Q: The target is a BrnT family toxin from an Acidobacteriota bacterium: MFRWDESKREKVIAEHGVDFAGIEDVFDDPFGVYYDDFNHSGEEMRYAVIGKTARYGLVILIFSAQGEEIRFITARRAEKWMVKKYERQRKRY

The starting nanobody, numbered sequentially along its chain, is: EVQLVESGGGVVQPGGSLRLSCVASRILVIVRIMAWYRQTPGNQRDWLATIRILDRTTYADSVKGRFTVSRDNAKNTVYLQMNSLRPEDTALYYCRDENSGYWGQGTLVTVSS

Computed backbone of the complex, before any changes:
Amino acid sequence: MFRWDESKREKVIAEHGVDFAGIEDVFDDPFGVYYDDFNHSGEEMRYAVIGKTARYGLVILIFSAQGEEIRFITARRAEKWMVKKYERQRKRY
Amino acid sequence: EVQLVESGGGVVQPGGSLRLSCVASRILVIVRIMAWYRQTPGNQRDWLATIRILDRTTYADSVKGRFTVSRDNAKNTVYLQMNSLRPEDTALYYCRDENSGYWGQGTLVTVSS
């Protein structure tokens, strides 16, 4: 189940031009690049995925996972270095 | 490093059932595209089943209706329930994290009378 704070959704649209409600397909990208080493010391664990979305092309989504829920924290279009990391992943043979 | 450890393989009679497990570390299976493959000697690994976000699953025609992929997110574990097993299902079975390309070490399934 995907969820987010509606006020944060509005802020991310205003600041980054990306709507949480249109990027869940980032998780369907087999070439998605994940960062799984966000804070583990008893605070909320945060993760990132760089992946393709139909609506925005390549994005980075910061999220947390708790039980069966995935909470979107922030998102934006990928920067040049993120594009490079993504393309390196796709070159697997 | 991603680590995937398969278990649950063994010897079973035709028509029997087995449940394979794949315990993952350093990834969250709930968000990953996780898959099962199998391999016989001298052949490439054959795709069998995939599970992805929101428990969406797909299957190869050869196992559809007999095999079920599932997961337990609390145990960070992916399962393959294999029913109505046939001698041609004899193989080394692997799980894979499709997002990283890492494989487990495999678990052997032998179906013989």
């Amino acid at each position: 189940m995907f969820r987010w704070d509606e006020s944060k959704r509005e802020k991310v649209i205003a600041e980054h031009g990306v709507d949480f409600a249109g990027i869940e397909d980032v998780f369907d990208d087999p070439f998605g690049v994940y960062y799984d080493d966000f804070n583990h010391s008893g605070e909320e664990m945060r993760y990132a995925v760089i992946g393709k979305t139909a609506r925005y092309g390549l994005v980075i989504l910061i999220f947390s996972a708790q039980g069966e829920e995935i909470r979107f924290i922030t998102a934006r279009r990928a920067e040049k270095w993120m594009v490079k990391k993504y393309e390196r992943q796709r070159k697997r043979y | 490093e991603v680590q995937l450890v398969e278990s649950g393989g063994g010897v079973v009679q035709p028509g029997g059932s087995l449940r394979l497990s794949c315990v993952a570390s350093r990834i969250l299976v709930i968000v990953r595209i996780m898959a099962w493959y199998r391999q016989t000697p001298g052949n490439q690994r054959d795709w069998l089943a995939t599970i992805r976000i929101l428990d969406r699953t797909t299957y190869a025609d050869s196992v559809k209706g007999r095999f079920t992929v599932s997961r337990d997110n609390a145990k960070n574990t992916v399962y393959l329930q294999m029913n109505s097993l046939r001698p041609e299902d004899t193989a080394l079975y692997y799980c894979r994290d499709e997002n990283s390309g890492y494989w487990g070490q495999g678990t052997l399934v032998t179906v013989s009378s």

A: All structures and effects on binding described here are computed predictions, not measurements.

Q: What happens with L to G at position 28 of the binder?

A: It is predicted to diminish binding sharply. L28, in CDR1, rests against the target's Y47, and with glycine the nanobody has no reliable placement. Glycine removes the hydrophobic side chain and loosens the backbone, and either could matter.

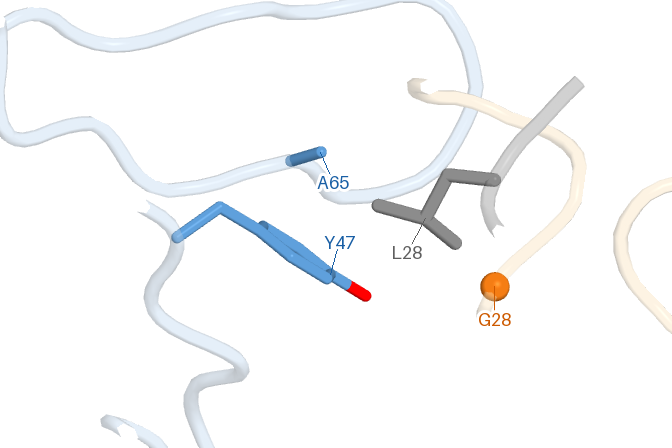
L to G at position 28 near target Y47 and A65, with the old side chain gray, the new one orange and the target's residues blue. These views use one predicted model apiece and draw its polar contacts as dashes; the text follows the consensus of the predictions, so the two can differ.

Q: And S to L at position 100?

A: This is predicted to diminish binding greatly. S100, in CDR3, only grazes the target's Q89, yet leucine leaves the complex poorly defined. The contacts do not explain so large a loss, though the loop may lack room here.

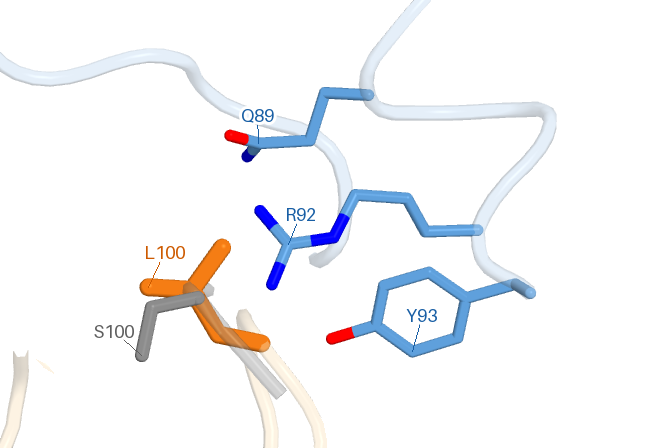
S to L at position 100, with target Q89, R92 and Y93.

Q: What about R to N at position 52 together with G to A at position 101?

A: The pair is predicted to diminish binding severely. R52, in CDR2, brushes the target's D28, while G101, in CDR3, has no lasting contact. The variant finds no dependable pose. Losing a positive charge near an aspartate could hurt, but the trial cannot separate the mutations.

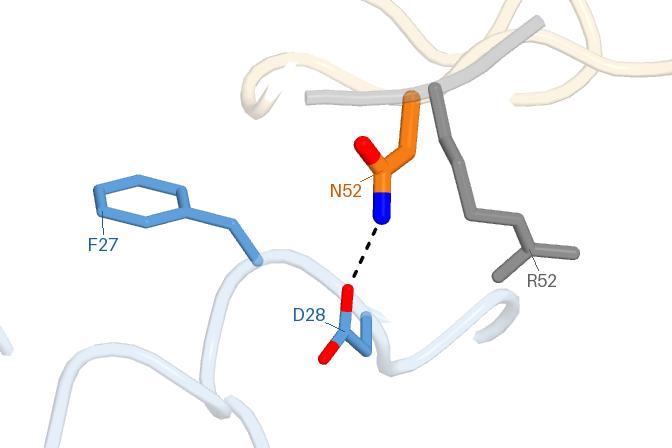
R to N at position 52, with target F27 and D28.

Q: How does G to L at position 101 fare?

A: It is predicted to boost binding, and it becomes the running best. Where glycine made no consistent contact, leucine lies against the target's R92 and Y93. An aromatic ring and the hydrocarbon stem of an arginine both suit a nonpolar partner, which probably explains the gain.

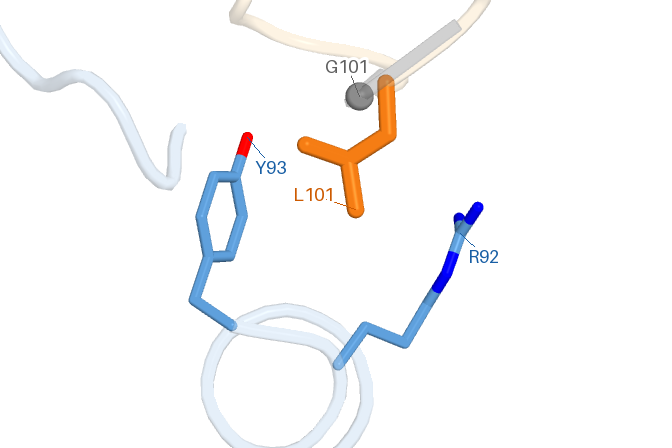
G to L at position 101, with target R92 and Y93.

Q: What does I to W at position 30 do?

A: The mutation is predicted to diminish binding by a wide margin. I30, in CDR1, nestles against the target's E68 and I70. With tryptophan no convincing pose emerges, perhaps because its broad, rigid rings cannot fit where isoleucine does.

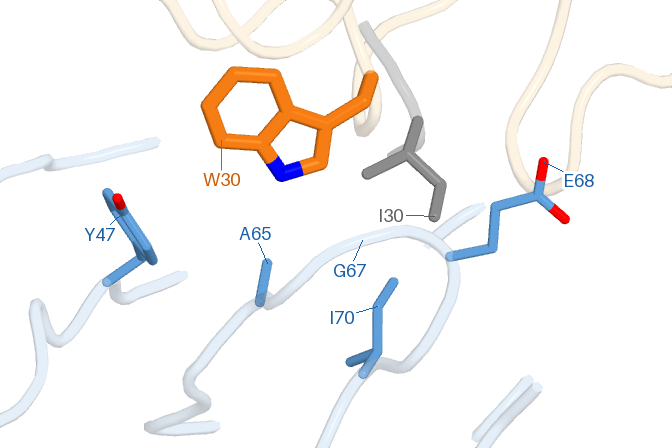
I to W at position 30, with target Y47, A65, G67, E68 and I70.

Q: And R to K at position 96?

A: Lysine is predicted to boost binding, so it joins L101 in the running best. Neither side chain at this CDR3 position keeps contact with the target, but the binder's S100 gains a backbone hydrogen bond to the target's Y93. The effect seems indirect: lysine keeps the charge with a smaller tip and may let the loop settle differently.

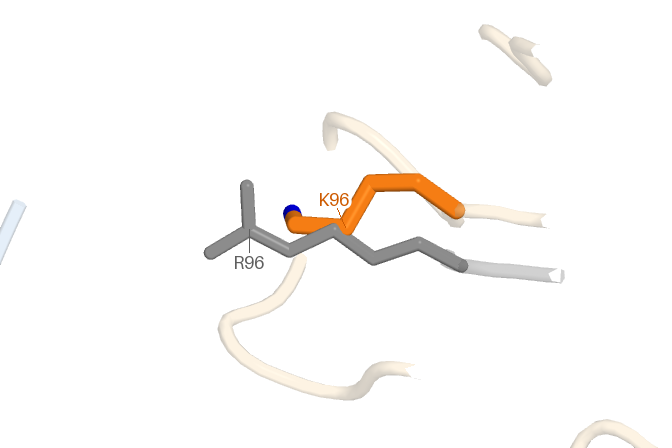
R to K at position 96, with no target residue close enough to be drawn.

Q: What comes of R to Y at position 26?

A: Predicted binding is essentially unchanged, and the running best keeps its arginine. Both side chains at this CDR1 position only skim the target's D36, so the charge appears to contribute little.

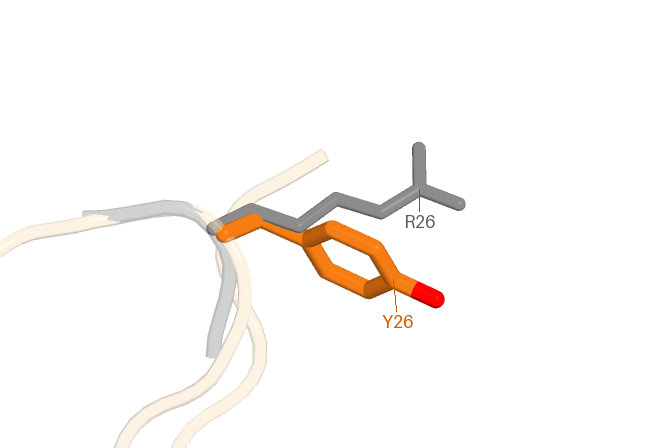
R to Y at position 26, with no target residue near enough to show.

Q: How about R to F at position 56?

A: Phenylalanine is predicted to diminish binding heavily. R56, in CDR2, forms a salt bridge with the target's D28, and the variant has no trustworthy pose. An uncharged ring cannot pair with a carboxylate, so the bridge is probably an important anchor.

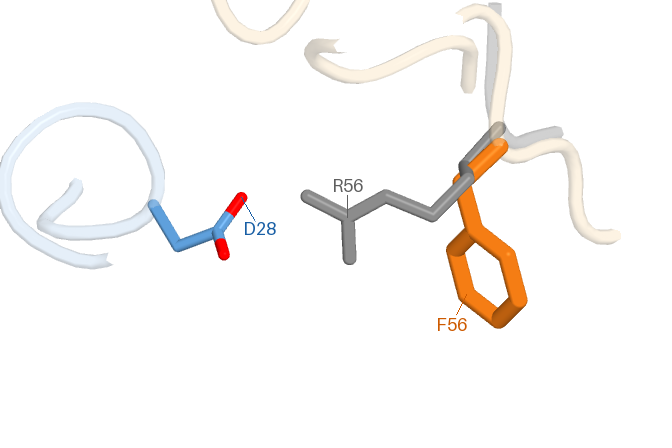
R to F at position 56, with target D28.

Q: What follows from I to Y at position 33?

A: That mutation is predicted to diminish binding steeply. I33, in CDR1, sits against the target's D28 and P30, where a helix gives way to a loop. With tyrosine the placement becomes uncertain, possibly because the longer side chain crowds that turn.

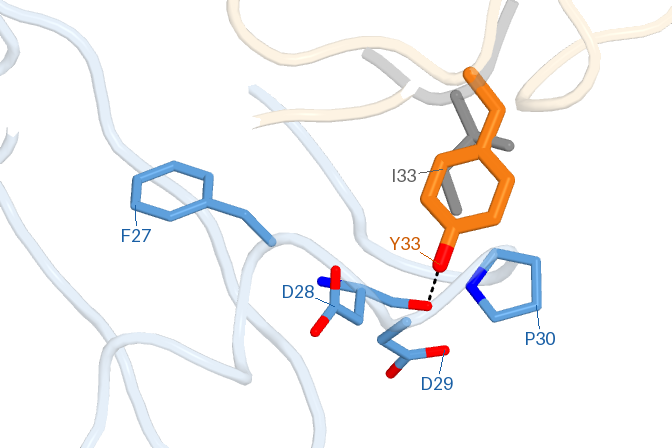
I to Y at position 33, with target F27, D28, D29 and P30.

Q: And L to G at position 101?

A: Going back to glycine is predicted to diminish binding, so leucine stays. Glycine makes a backbone hydrogen bond to the target's Y93, but gives up leucine's packing on R92 and Y93. The bond apparently does not make up for the lost nonpolar surface.

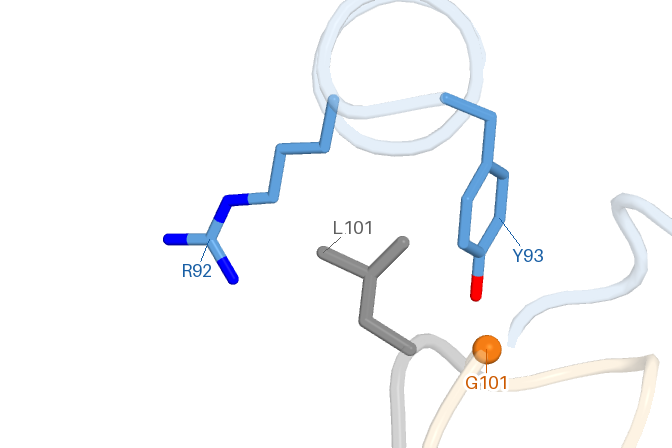
L to G at position 101, with target R92 and Y93.

Q: What is the effect of V to I at position 31?

A: Isoleucine is predicted to diminish binding. V31, in CDR1, fits among the target's F27, Y34, F63 and I70 and forms a backbone hydrogen bond to Y34. Isoleucine keeps all of this, so the contacts alone do not explain the drop. The hydrophobic pocket may be too snug for an extra carbon.

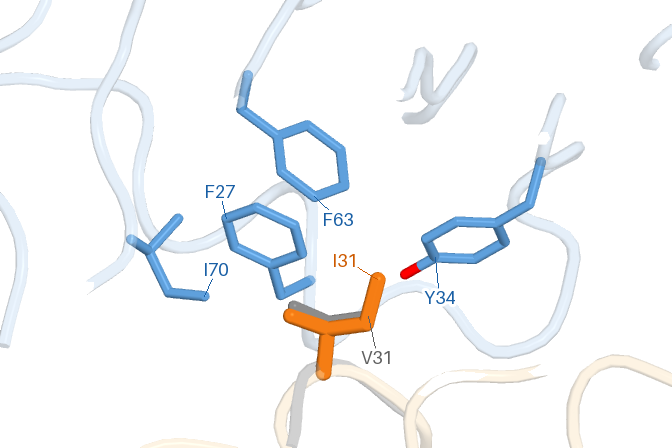
V to I at position 31, with target F27, Y34, F63 and I70.

Q: What about I to R at position 30 with K to R at position 96?

A: Together they are predicted to diminish binding greatly. R30 trades isoleucine's packing on the target's E68 and I70 for contact with A65, including a hydrogen bond to its backbone. Position 96 still has no steady contact.

The pose shifts, and although the binder's I53 picks up the target's I70, other contacts go: binder V31 leaves target F27, binder I33 leaves target P30, and framework residue N73 loses its hydrogen bond to target E68. A long, charged residue at 30 may displace the loop, but undoing the favorable lysine probably costs something too.

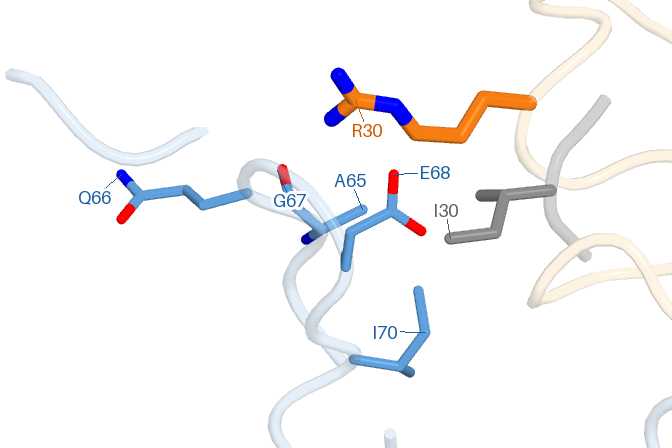
I to R at position 30, with target A65, Q66, G67, E68 and I70.

Q: How does L to D at position 54 turn out?

A: It is predicted to diminish binding drastically. L54, in CDR2, leans on the target's F2, and aspartate leaves no credible pose. A carboxylate is costly to pull out of water and is likely a poor partner for that nonpolar ring.

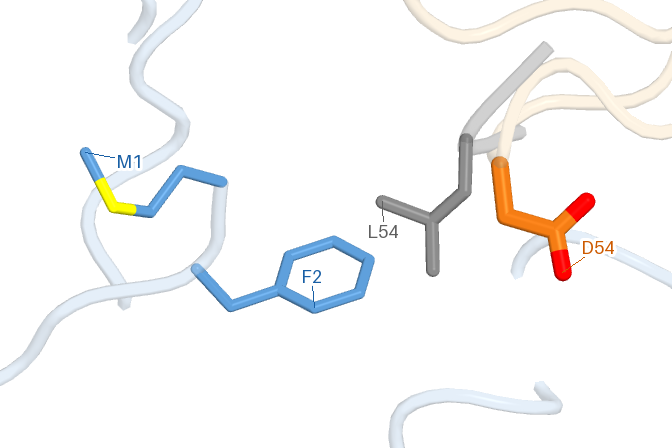
L to D at position 54, laid onto the earlier design's pose, with target M1 and F2.

Q: And R to Y at position 26 combined with I to V at position 53?

A: The combination is predicted to boost binding, and both mutations enter the running best. R26 grazed the target's D36, whereas Y26 has no persistent contact. In CDR2, V53 touches the target's F2 and F27 just as isoleucine did.

Tyrosine alone made no real difference on the same design, which points toward valine, though the two could act jointly. The contacts give no clear reason, but a smaller side chain may sit more easily against the rings.

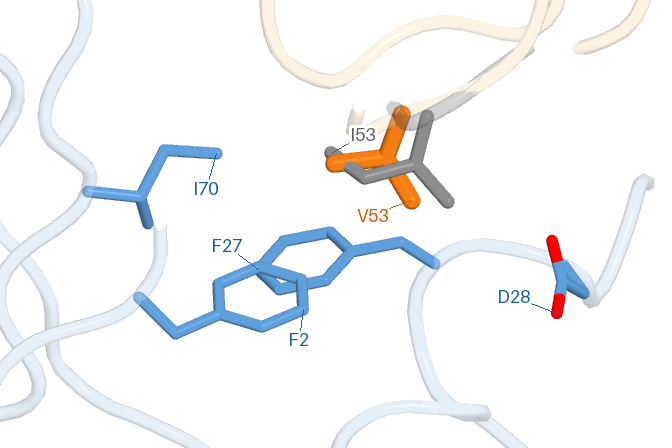
I to V at position 53, with target F2, F27, D28 and I70.

Q: What does L to G at position 101 do in this design?

A: Here it is predicted to diminish binding strongly. Leucine packs against the target's Y93, while glycine hardly reaches it, and the binder's N99 also loses its backbone hydrogen bond to Y93. This suggests that leucine helps hold the neighboring stretch of CDR3 in place.

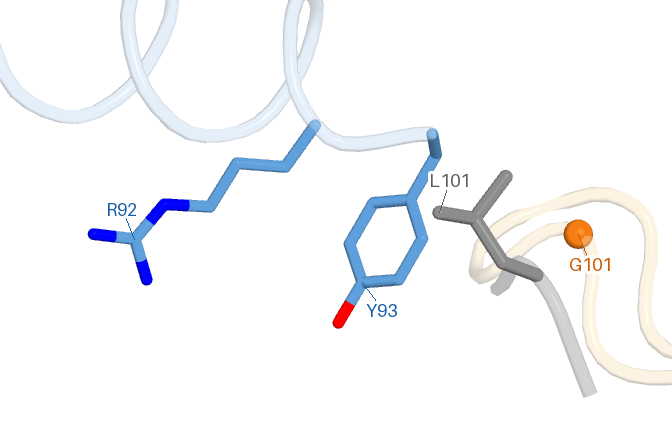
L to G at position 101, with target R92 and Y93.

Q: What about L to M at position 28 plus N to W at position 99?

A: Binding is predicted to diminish sharply, and no reliable pose remains. Before the change, L28 meets the target's Y47. N99, in CDR3, hydrogen bonds to the backbone of target D29 and P30, rests on Y34 and makes its backbone bond to Y93. Tryptophan is unlikely to reproduce the bonds of a small amide, but methionine may share the blame.

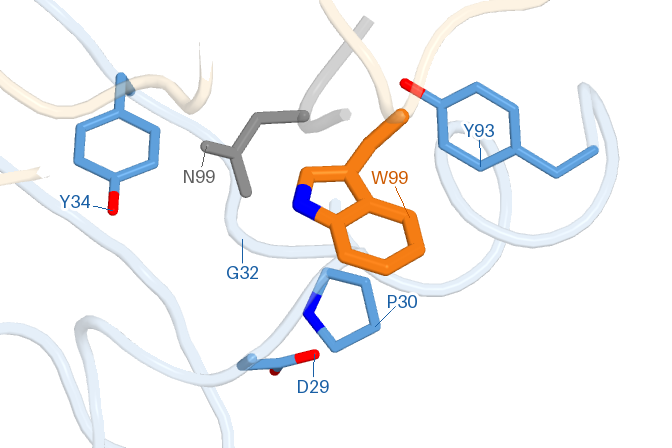
N to W at position 99, with target D29, P30, G32, Y34 and Y93.

Q: And L to V at position 28 with V to I at position 31?

A: These are predicted to diminish binding by a large amount. V28 still touches the target's Y47, and I31 keeps valine's pocket and backbone bond, but the binder's L54 loses contact with the target's M1. I31 was already unfavorable alone in an earlier design. The shorter residue at 28 may add to that, though the contacts say little about why the loss is so large.

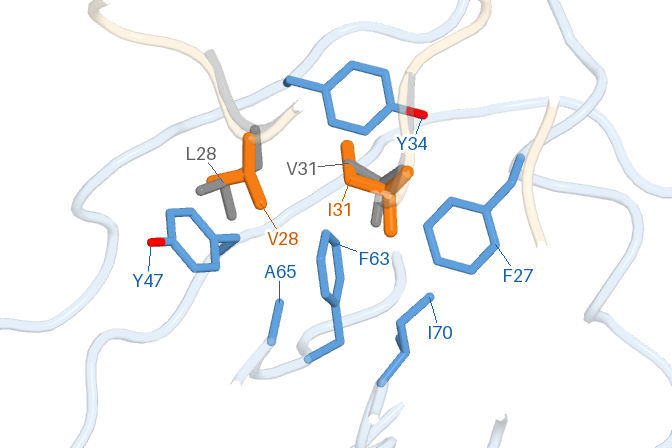
V to I at position 31 and L to V at position 28, with target F27, Y34, Y47, F63, A65 and I70.

Q: How do R to I at position 32 and N to L at position 99 fare?

A: They are predicted to diminish binding severely. R32, in CDR1, and N99 both lie against the target's Y34, and the variant cannot be placed with confidence. Leucine is close to asparagine in size but cannot form its side-chain hydrogen bonds, while isoleucine lacks arginine's reach and charge. Either could be responsible.

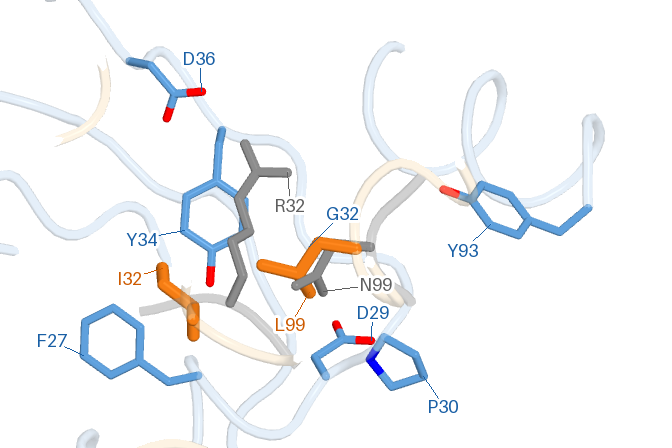
N to L at position 99 and R to I at position 32, laid onto the earlier design's pose, with target F27, D29, P30, G32, Y34, D36 and Y93.

Q: What happens with L to Y at position 28 and N to V at position 99?

A: This pair is predicted to diminish binding greatly, again leaving the pose uncertain. Tyrosine brings a bulkier ring to where leucine met the target's Y47, and valine has no amide to bond to the backbone of target D29 and P30. Their separate costs are unknown.

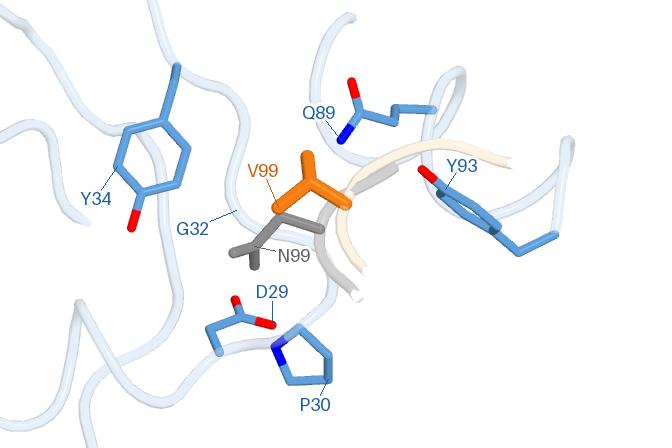
N to V at position 99, with target D29, P30, G32, Y34, Q89 and Y93.

Q: Which design is best overall?

A: The best carries R to Y at position 26, I to V at position 53, R to K at position 96 and G to L at position 101. Together these are predicted to boost binding greatly over the start, with a confidently modelled interface.

Its sequence is: EVQLVESGGGVVQPGGSLRLSCVASYILVIVRIMAWYRQTPGNQRDWLATIRVLDRTTYADSVKGRFTVSRDNAKNTVYLQMNSLRPEDTALYYCKDENSLYWGQGTLVTVSS

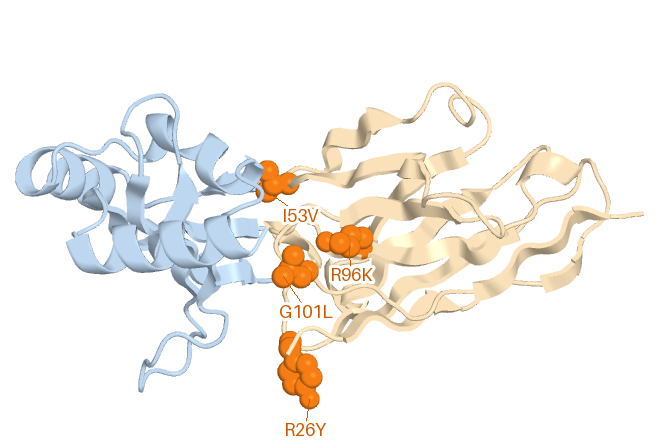
The whole final complex, with the target pale blue, the binder pale orange and the side chains that differ from the start as orange spheres.

Q: What does this target want from a binder?

A: The predictions favor closely fitted aliphatic side chains on its hydrophobic surface. In CDR1, that means V31 in the pocket of target F27, Y34, F63 and I70, with L28 on target Y47, I30 on target I70 and I33 on target P30. In CDR2, V53 and L54 cover target F2, and in CDR3, L101 rests on target Y93.

They also favor keeping the polar links: binder R56 to target D28, binder N73 to target E68, and binder N99 to the backbone of target D29 and P30, although N73 is untested and N99 changes only alongside other mutations. Lysine is preferred to arginine at binder position 96, apparently for its effect on the loop.

The predictions argue against extra bulk at binder positions 30, 31, 33 and 100, glycine at 28 or 101, a negative charge at 54, and losing the positive charge at 56.